A nanobody against a Micrococcales hemerythrin

The nanobody covers a patch of hemerythrin from Micrococcales where a largely hydrophobic helix runs beside strands bearing aromatic side chains, with polar and acidic residues around the rim.

Target sequence: MAERIELSASKAEAEKHQQPGGSCACGEHDETLPELNVQTIPHAIRHGSIFGALDSLRPGAGLVISATHNPLPLLAQLAQRSPDAFETTYLTEGPDRWRIKFVRN

Starting nanobody: EVQLVESGGGLVQAGGSLRLSCAASGFTLSNYNMGWYRQAPGKQRVVVASIGRGGNTEYANSVKGRFTISRDNAKNTVYLQMNSLKPEDTAVYYCARLDISKRRITLSWGQGTQVTVSS

Predicted complex (target, then binder):
């Protein structure tokens, strides 16, 4: 049962010159970084899929990982695999949702 | 100067219990994500329980309901209460600190303590 995985890469579209009030339903402002909800990835391929997404980032690019649990196993694997590859920042630290920004060095 | 010292391991019969302790020094334990990991011979080191900076706990499915992670901030110590032990729980158990800084991810380990569950 795999839900669709979306990286919300919208955006950097600067709509500020066209009717700004449009920050409404479009959601375009949410997206300076794509956000990957890991719960939509089947458990058996979850870490590999996340690593693929992180590895695709060019230097300076980033993404947000969103999960319902503190993803310590993922972070431990990154510490072993690529300790210096990303700056990491908790954006949300639970209890119901954990969001971590990764920016490739 | 960061040190993590595990203790409490040993030989125990299946169905028995052990409590592991991890004494931390060189940092304030409650400011970090902490966890217990285990490594069976020939296998990867994998997480079994974690406790976040905010106190939220998580467990691997194989140990849910049997293991409990906790911490005592006054003693700067993390614990793993292990009940209903099975031979499959045999491993070296490591306490770990996960530090997420703006420049890198650092995982610091203790020396490990052996847990052997015989049937």
């Amino acid at each position: 049962m795999a839900e669709r995985i979306e990286l919300s890469a919208s955006k950097a579209e600067a709509e500020k010159h066209q009717q700004p009030g449009g920050s409404c339903a479009c959601g375009e402002h949410d997206e300076t970084l794509p956000e990957l909800n890991v719960q939509t990835i089947p458990h058996a391929i979850r870490h590999g899929s996340i690593f693929g997404a992180l590895d695709s980032l060019r230097p300076g690019a980033g993404l947000v990982i969103s999960a319902t649990h503190n993803p310590l196993p993922l972070l431990a694997q990154l510490a072993q695999r690529s300790p210096d590859a990303f700056e990491t920042t908790y954006l949300t630290e639970g209890p119901d949702r954990w969001r971590i920004k990764f920016v490739r060095n | 100067e960061v040190q993590l010292v595990e203790s409490g391991g040993g030989l125990v019969q299946a169905g028995g219990s052990l409590r592991l302790s991890c004494a931390a020094s060189g940092f304030t334990l409650s400011n970090y994500n902490m966890g217990w990991y285990r490594q069976a011979p020939g296998k990867q080191r994998v997480v079994v329980a974690s406790i976040g900076r905010g106190g939220n706990t998580e467990y691997a499915n194989s140990v849910k309901g049997r293991f409990t992670i906790s911490r005592d901030n006054a003693k700067n110590t993390v614990y793993l209460q292990m009940n209903s032990l099975k031979p499959e729980d045999t491993a070296v158990y490591y306490c770990a600190r996960l530090d997420i800084s703006k420049r890198r991810i650092t995982l610091s380990w203790g020396q490990g303590t052996q847990v052997t569950v015989s049937s």

At the outset, the binder's CDR3 spans the target's helix, T88 and Y90, its framework rests on the helix, and its CDR2 reaches target H69, E93 and W98. Numbering is sequential along each chain and follows no antibody scheme. All structures and binding effects here are computed, so experiments might show something different.

1. The R103G mutant is predicted to bind about as well as the starting design, which stays the reference. This CDR3 residue trades a backbone hydrogen bond to target N105 for one to the backbone of target T88. The pose shifts, adding packing at binder I100 and I105 but costing hydrogen bonds at binder E58 and I105, so the changes may cancel.

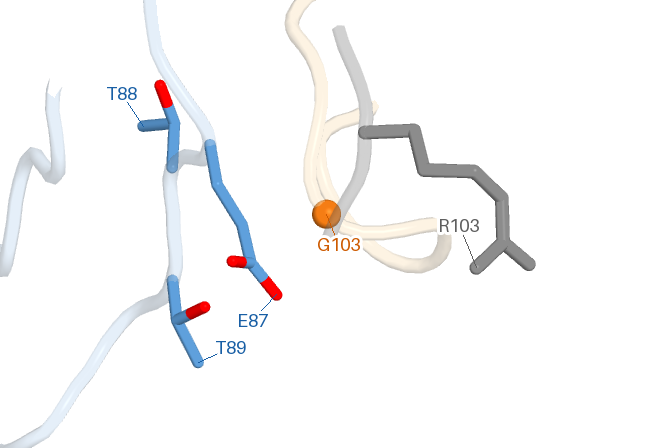
R103G near target E87, T88 and T89, with the old binder laid onto the new pose (old side chain gray, new orange, target residues blue). Dashes in these pictures mark polar contacts in a single prediction; only those that persist from model to model count as bonds in the text.

2. In the R104W mutant, predicted binding is weaker than in the reference. The CDR3 arginine lies against the target's loop residues P83 and D84, whereas the tryptophan version cannot be placed reliably. A bulky, neutral ring may suit this acidic edge less than a flexible, positive side chain.

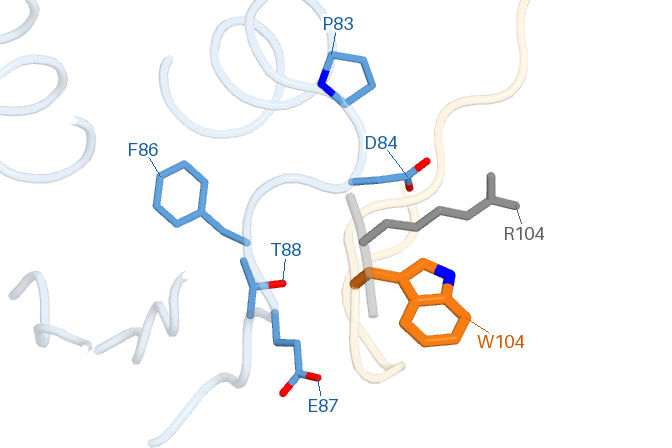
R104W beside target P83, D84, F86, E87 and T88.

3. With N56Y applied, binding is expected to stay about level, and the swap is not kept. The CDR2 asparagine rests on target W98, and tyrosine extends that contact to target P95. Binder E58 meanwhile loses its hydrogen bond to target H69, perhaps offsetting the extra packing.

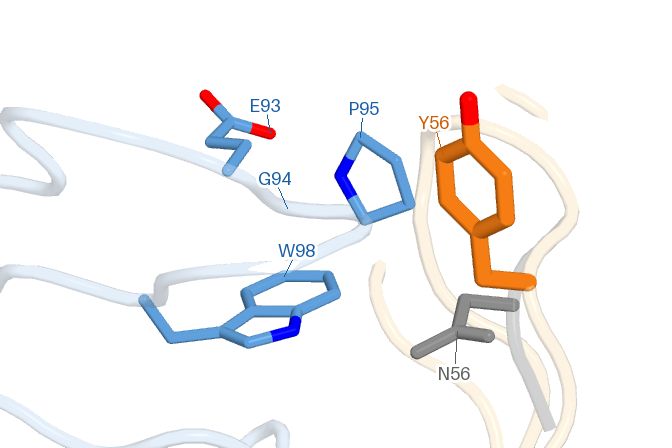
N56Y beside target E93, G94, P95 and W98.

4. Introduce E58D, I100L and R103G, and you get a large improvement in predicted binding, making this mutant the reference. In CDR2, the shorter D58 keeps the hydrogen bond to target H69, adds one to the backbone of target N70, and fits against N70 and W98. Binder L100 stays on target T88 and Y90 but leaves L75, while G103 retains the backbone bond to target N105. Binder S50 and N33 gain hydrogen bonds to target N70 and E93, respectively. The richer polar network is a plausible cause, but only R103G has been tried alone, to little effect, so no single swap earns the credit.

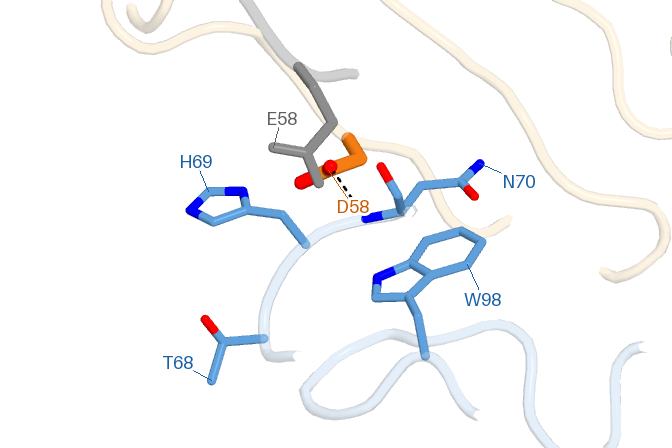
E58D among target T68, H69, N70 and W98.

5. The computed consequence of G52N, T57I and I105S is greatly weakened binding, with no dependable pose. Binder G52 and T57 only graze the target, but I105 nestles among target L75, L78, A79 and T88. A small, polar serine would leave that hydrophobic site poorly filled, although the other swaps may contribute.

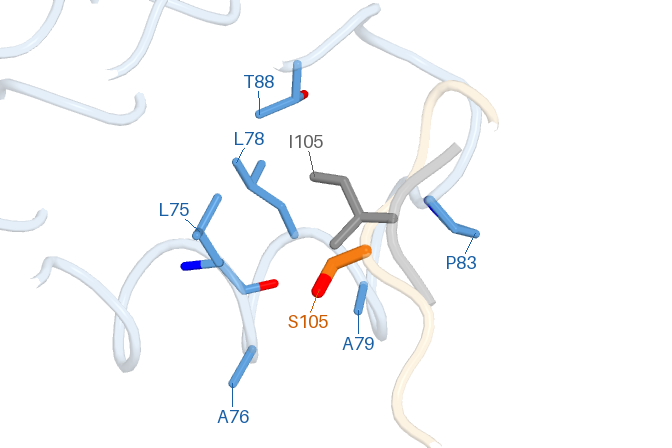
I105S laid onto the earlier design's pose, near target L75, L78, A79 and T88.

6. Here is the binder carrying Y59T, L100S and I105N, which falls far below the reference in predicted binding. Binder Y59 merely brushes target H69, whereas L100 covers target T88 and Y90 and I105 engages the helix. The mutant's placement is uncertain, but turning both CDR3 side chains polar probably removes much of the loop's hydrophobic grip.

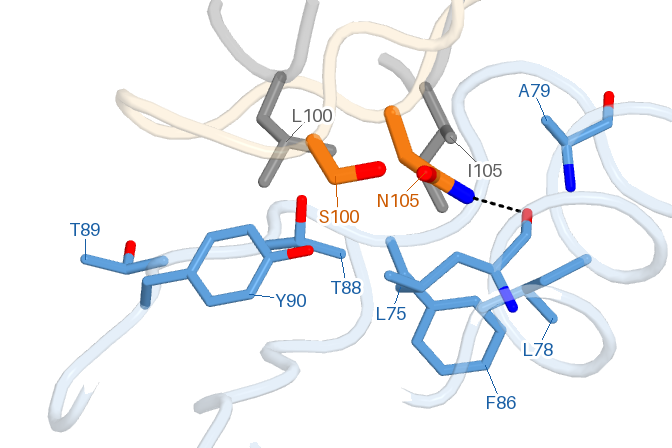
I105N and L100S near target L75, L78, A79, T88 and Y90.

7. The mutant with N33L, S50E and Y59L is predicted to bind far worse. In the reference, binder N33 in CDR1 hydrogen-bonds to target N70 and E93, and binder S50 also bonds to N70. A leucine side chain cannot make such bonds, and glutamate adds length and charge. No clear pose emerges, so either explanation is tentative.

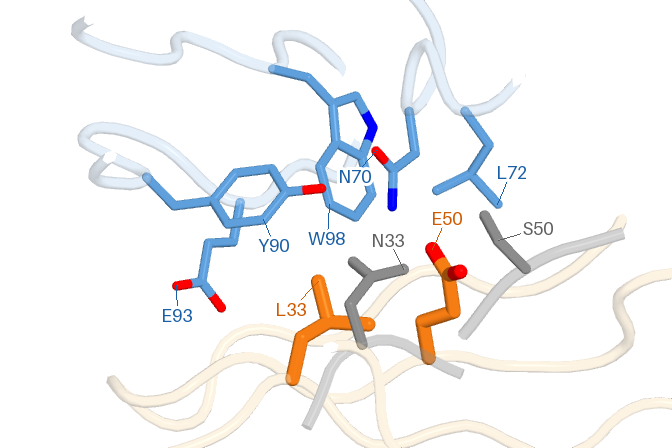
N33L and S50E near target N70, L72, Y90, E93 and W98.

8. In the mutant combining S50F, T57Y and G103L, modelled binding is far weaker than in the reference. Phenylalanine lacks the hydroxyl that binder S50 offers target N70, and leucine may restrict the CDR3 backbone where G103 bonds to target N105. All three swaps add bulk, and without a trustworthy pose the contacts cannot single out a cause.

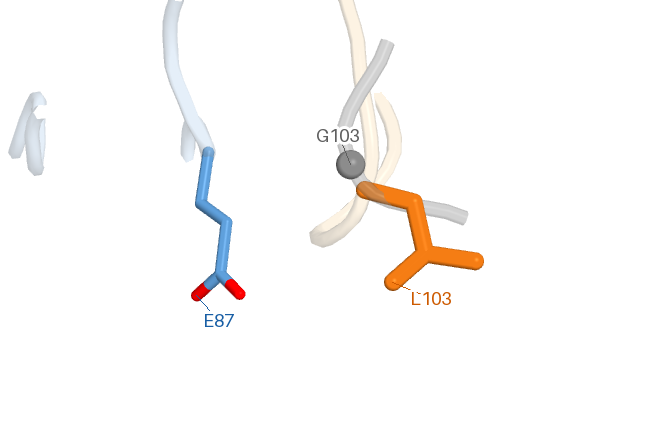
G103L beside target E87.

9. With L107F applied, predicted binding is enhanced, and this mutant becomes the reference. The CDR3 leucine reaches only target A76, while phenylalanine spreads across L72, L75, A76 and A79. The broad ring seems to suit this nonpolar helix face well enough to outweigh the loss of packing between binder N33 and target Y90.

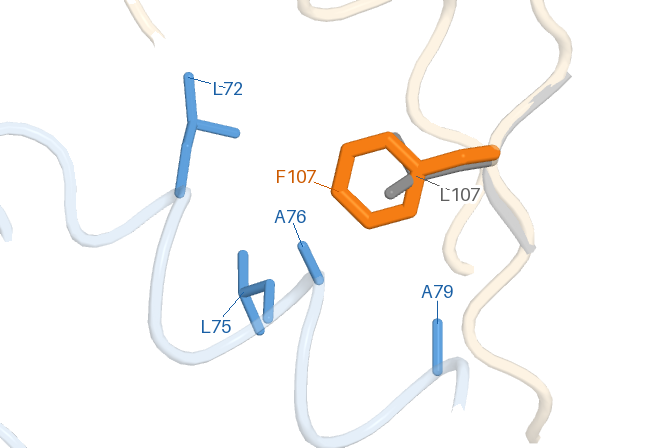
L107F against target L72, L75, A76 and A79.

10. Introduce S50R and you get a steep decline in predicted binding. The serine hydrogen-bonds to target N70, and with arginine there the binder finds no convincing placement. This swap comes alone, so position 50 itself matters, probably because a long, charged side chain has too little room.

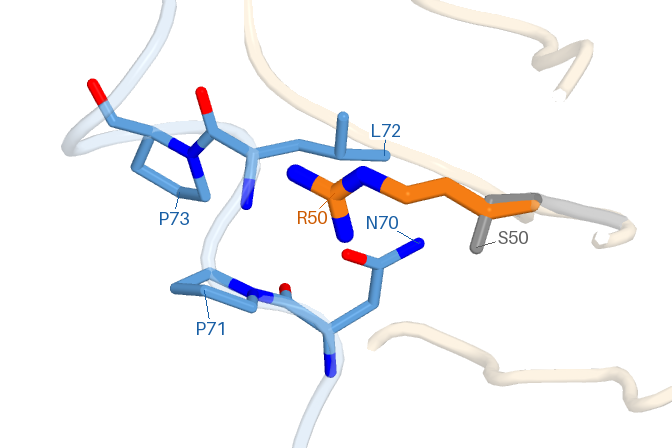
S50R laid onto the earlier design's pose, near target N70, P71, L72 and P73.

11. The expected consequence of S50K, R53D and D58A is much weaker binding. The swaps remove the side chains that bond to target N70, E93 and H69, respectively, and R53D puts a negative charge where arginine forms a salt bridge with E93. The pose is unresolved, but dismantling so much of CDR2's polar network is a likely cause.

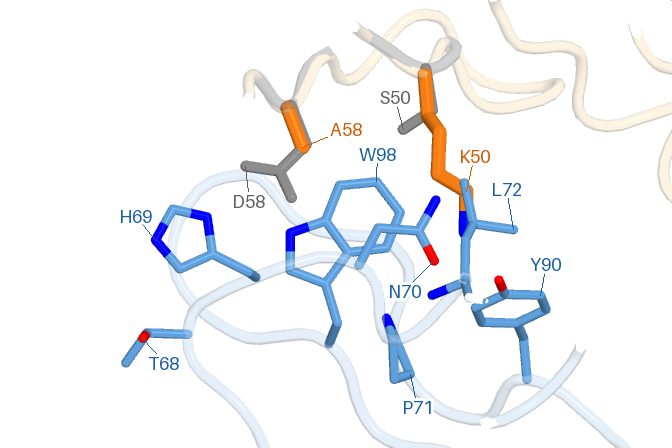
D58A and S50K laid onto the earlier design's pose, near target H69, N70, L72 and W98.

12. Next is the binder carrying D58W, which is predicted to underperform the reference by a wide margin. The aspartate tucks against target H69, N70 and W98, hydrogen-bonding to the histidine and the N70 backbone. Tryptophan yields no reliable pose, presumably being too large for this niche and unable to accept those bonds.

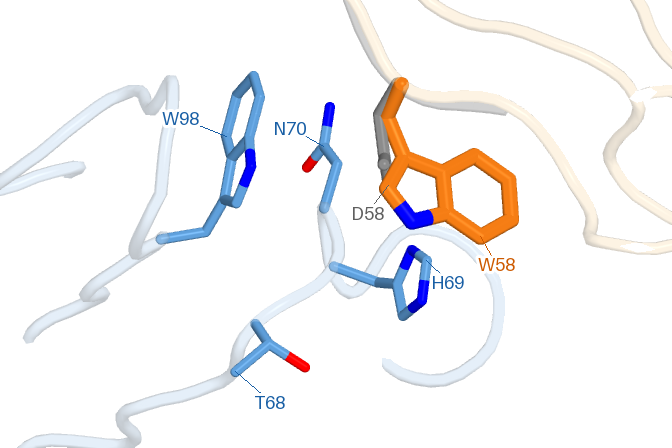
D58W laid onto the earlier design's pose, near target T68, H69, N70 and W98.

13. The mutant with T57I, L100Y and R104Y is computed to bind far worse, and its position on the target is unclear. Tyrosine cannot keep the salt bridge from binder R104 to target D84, and at binder position 100 it may crowd target T88 and Y90. Binder T57 only skims target W98, though its share cannot be separated out.

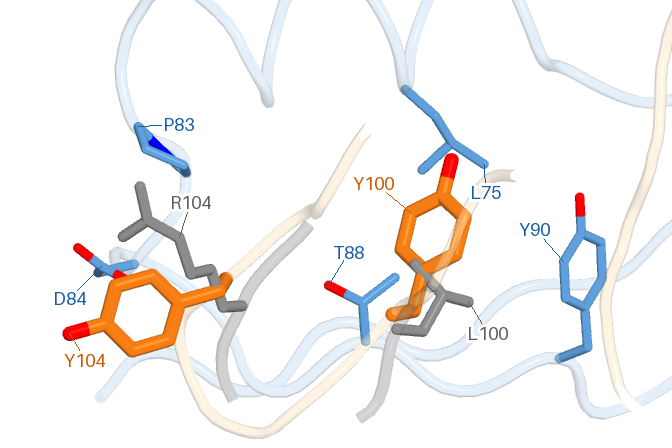
R104Y and L100Y laid onto the earlier design's pose, near target L75, P83, D84, T88 and Y90.

14. In the N56H mutant, predicted binding is much weaker than in the reference. By now binder N56 hydrogen-bonds to the backbone of target E93 and G94. Histidine still leans on target P95 and W98 but loses those bonds and the G94 packing, while binder N33 regains contact with target Y90. Tyrosine may be tolerated in mutant 3 because the starting asparagine has no such bonds to lose.

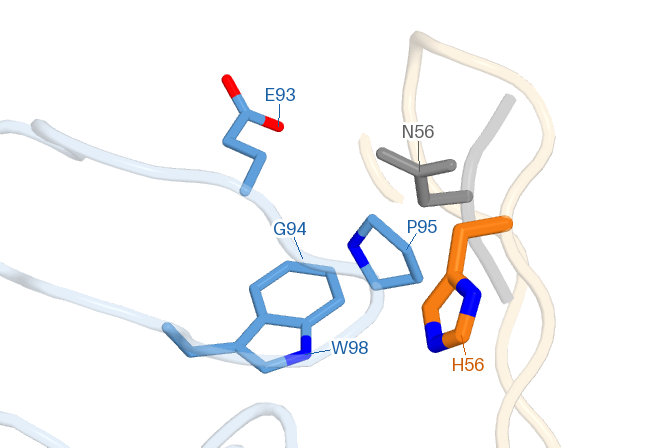
N56H beside target E93, G94, P95 and W98.

15. With S50H, R53H and L100D applied, binding is expected to drop sharply. The reference uses these positions for a hydrogen bond to target N70, a salt bridge to E93, and packing against T88 and Y90. The mutant has no well-defined pose and could suffer at each site, for instance by burying a carboxylate against the target's tyrosine ring.

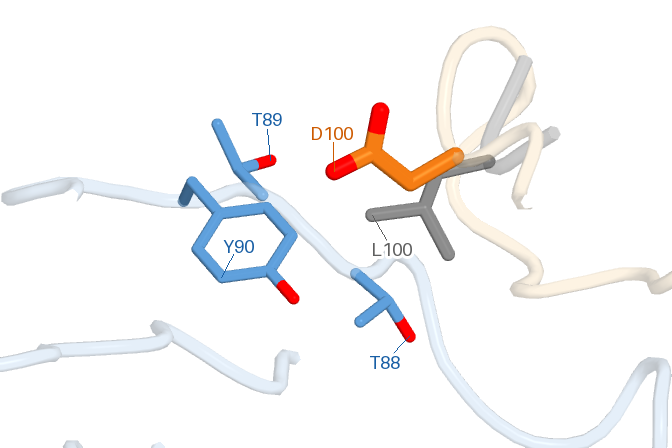
L100D laid onto the earlier design's pose, near target T88, T89 and Y90.

16. Introduce S50Y, G52D and R104K, and you get a large fall in modelled binding, with no credible placement. Tyrosine is far bigger than the serine facing target N70, and aspartate brings a like charge near target E93, which binder G52 scarcely contacts. Lysine keeps a positive charge for target D84 and looks the mildest swap, but it is not tested alone.

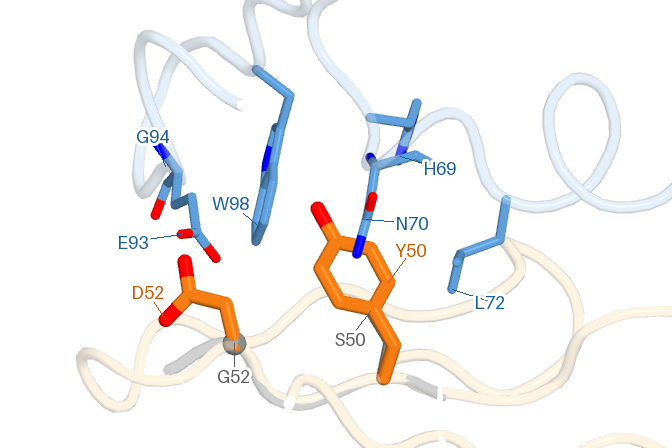
S50Y and G52D laid onto the earlier design's pose, near target N70, L72, E93 and W98.

17. The predicted consequence of S50L is severely weakened binding. Leucine gives up the hydrogen bond to target N70 and settles against target L72 and A76 as the pose shifts. New contacts appear, including a backbone hydrogen bond from binder R45 to target Q80, but binder V47 leaves target P73, and binder R53 and N56 lose hydrogen bonds to target E93. Extra bulk here seems to push CDR2 out of register.

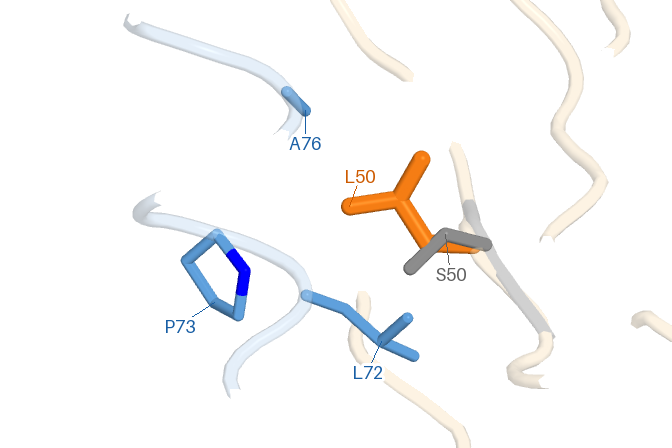
S50L near target L72, P73 and A76, with the old binder laid onto the new pose.

18. Here is the binder carrying L29F, N56D and L100I, which trails far behind the reference in computed binding. Binder L29 has no consistent target contact, and L100I restores the starting residue over target T88 and Y90. Aspartate at binder position 56 cannot donate hydrogen bonds to the target backbone and may repel target E93. That makes it a reasonable suspect, though there is no firm pose to check.

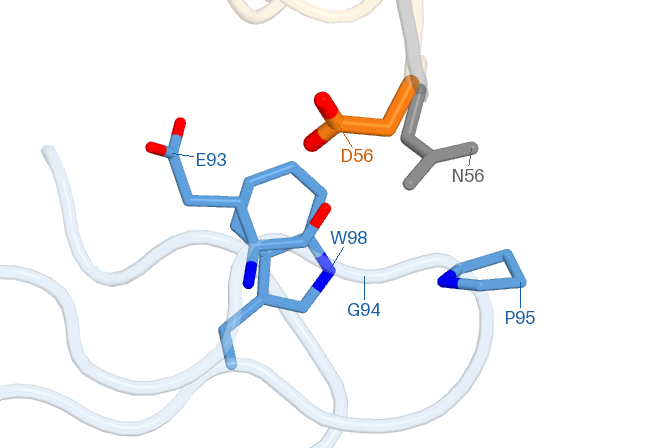
N56D laid onto the earlier design's pose, near target E93, G94, P95 and W98.

The best design overall is mutant 9, which carries E58D, I100L, R103G and L107F. It is predicted to bind far better than the start, and its interface is modelled with confidence.

Final nanobody: EVQLVESGGGLVQAGGSLRLSCAASGFTLSNYNMGWYRQAPGKQRVVVASIGRGGNTDYANSVKGRFTISRDNAKNTVYLQMNSLKPEDTAVYYCARLDLSKGRITFSWGQGTQVTVSS

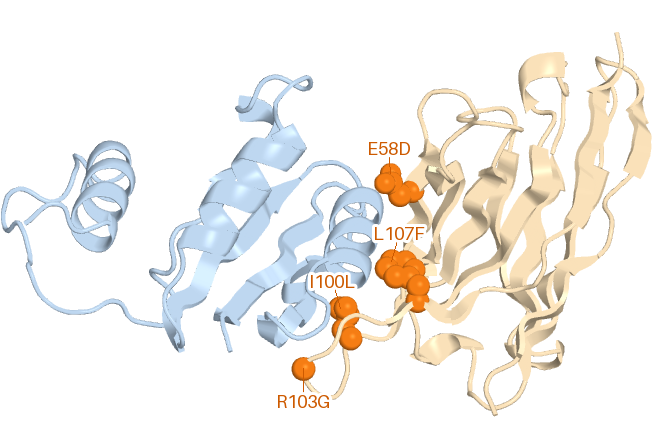
The whole final complex, with the target pale blue, the binder pale orange and the side chains that differ from the start as orange spheres.

The predictions favor a binder that meets this target with a hydrophobic CDR3 and a compact, polar CDR2. In CDR3, that means an aromatic F107 across the target's helix, an aliphatic I105 between the helix and target T88, and L98 and L100 over target Y90. Positive side chains suit the acidic rim, with binder R104 facing target D84 and binder R53 facing target E93.

On the polar side, they favor short hydrogen-bonding side chains: binder N33 and S50 for target N70, binder D58 for target H69 and N70, and binder N56 for the backbone of target E93 and G94. Single swaps support the choices at binder positions 50, 56, 58, 104 and 107, while the rest are inferred from contacts and combined swaps. The predictions argue against enlarging S50, adding bulk at D58, giving up the bonds of N56 or the charge of R104 and, less certainly, making L100 or I105 polar.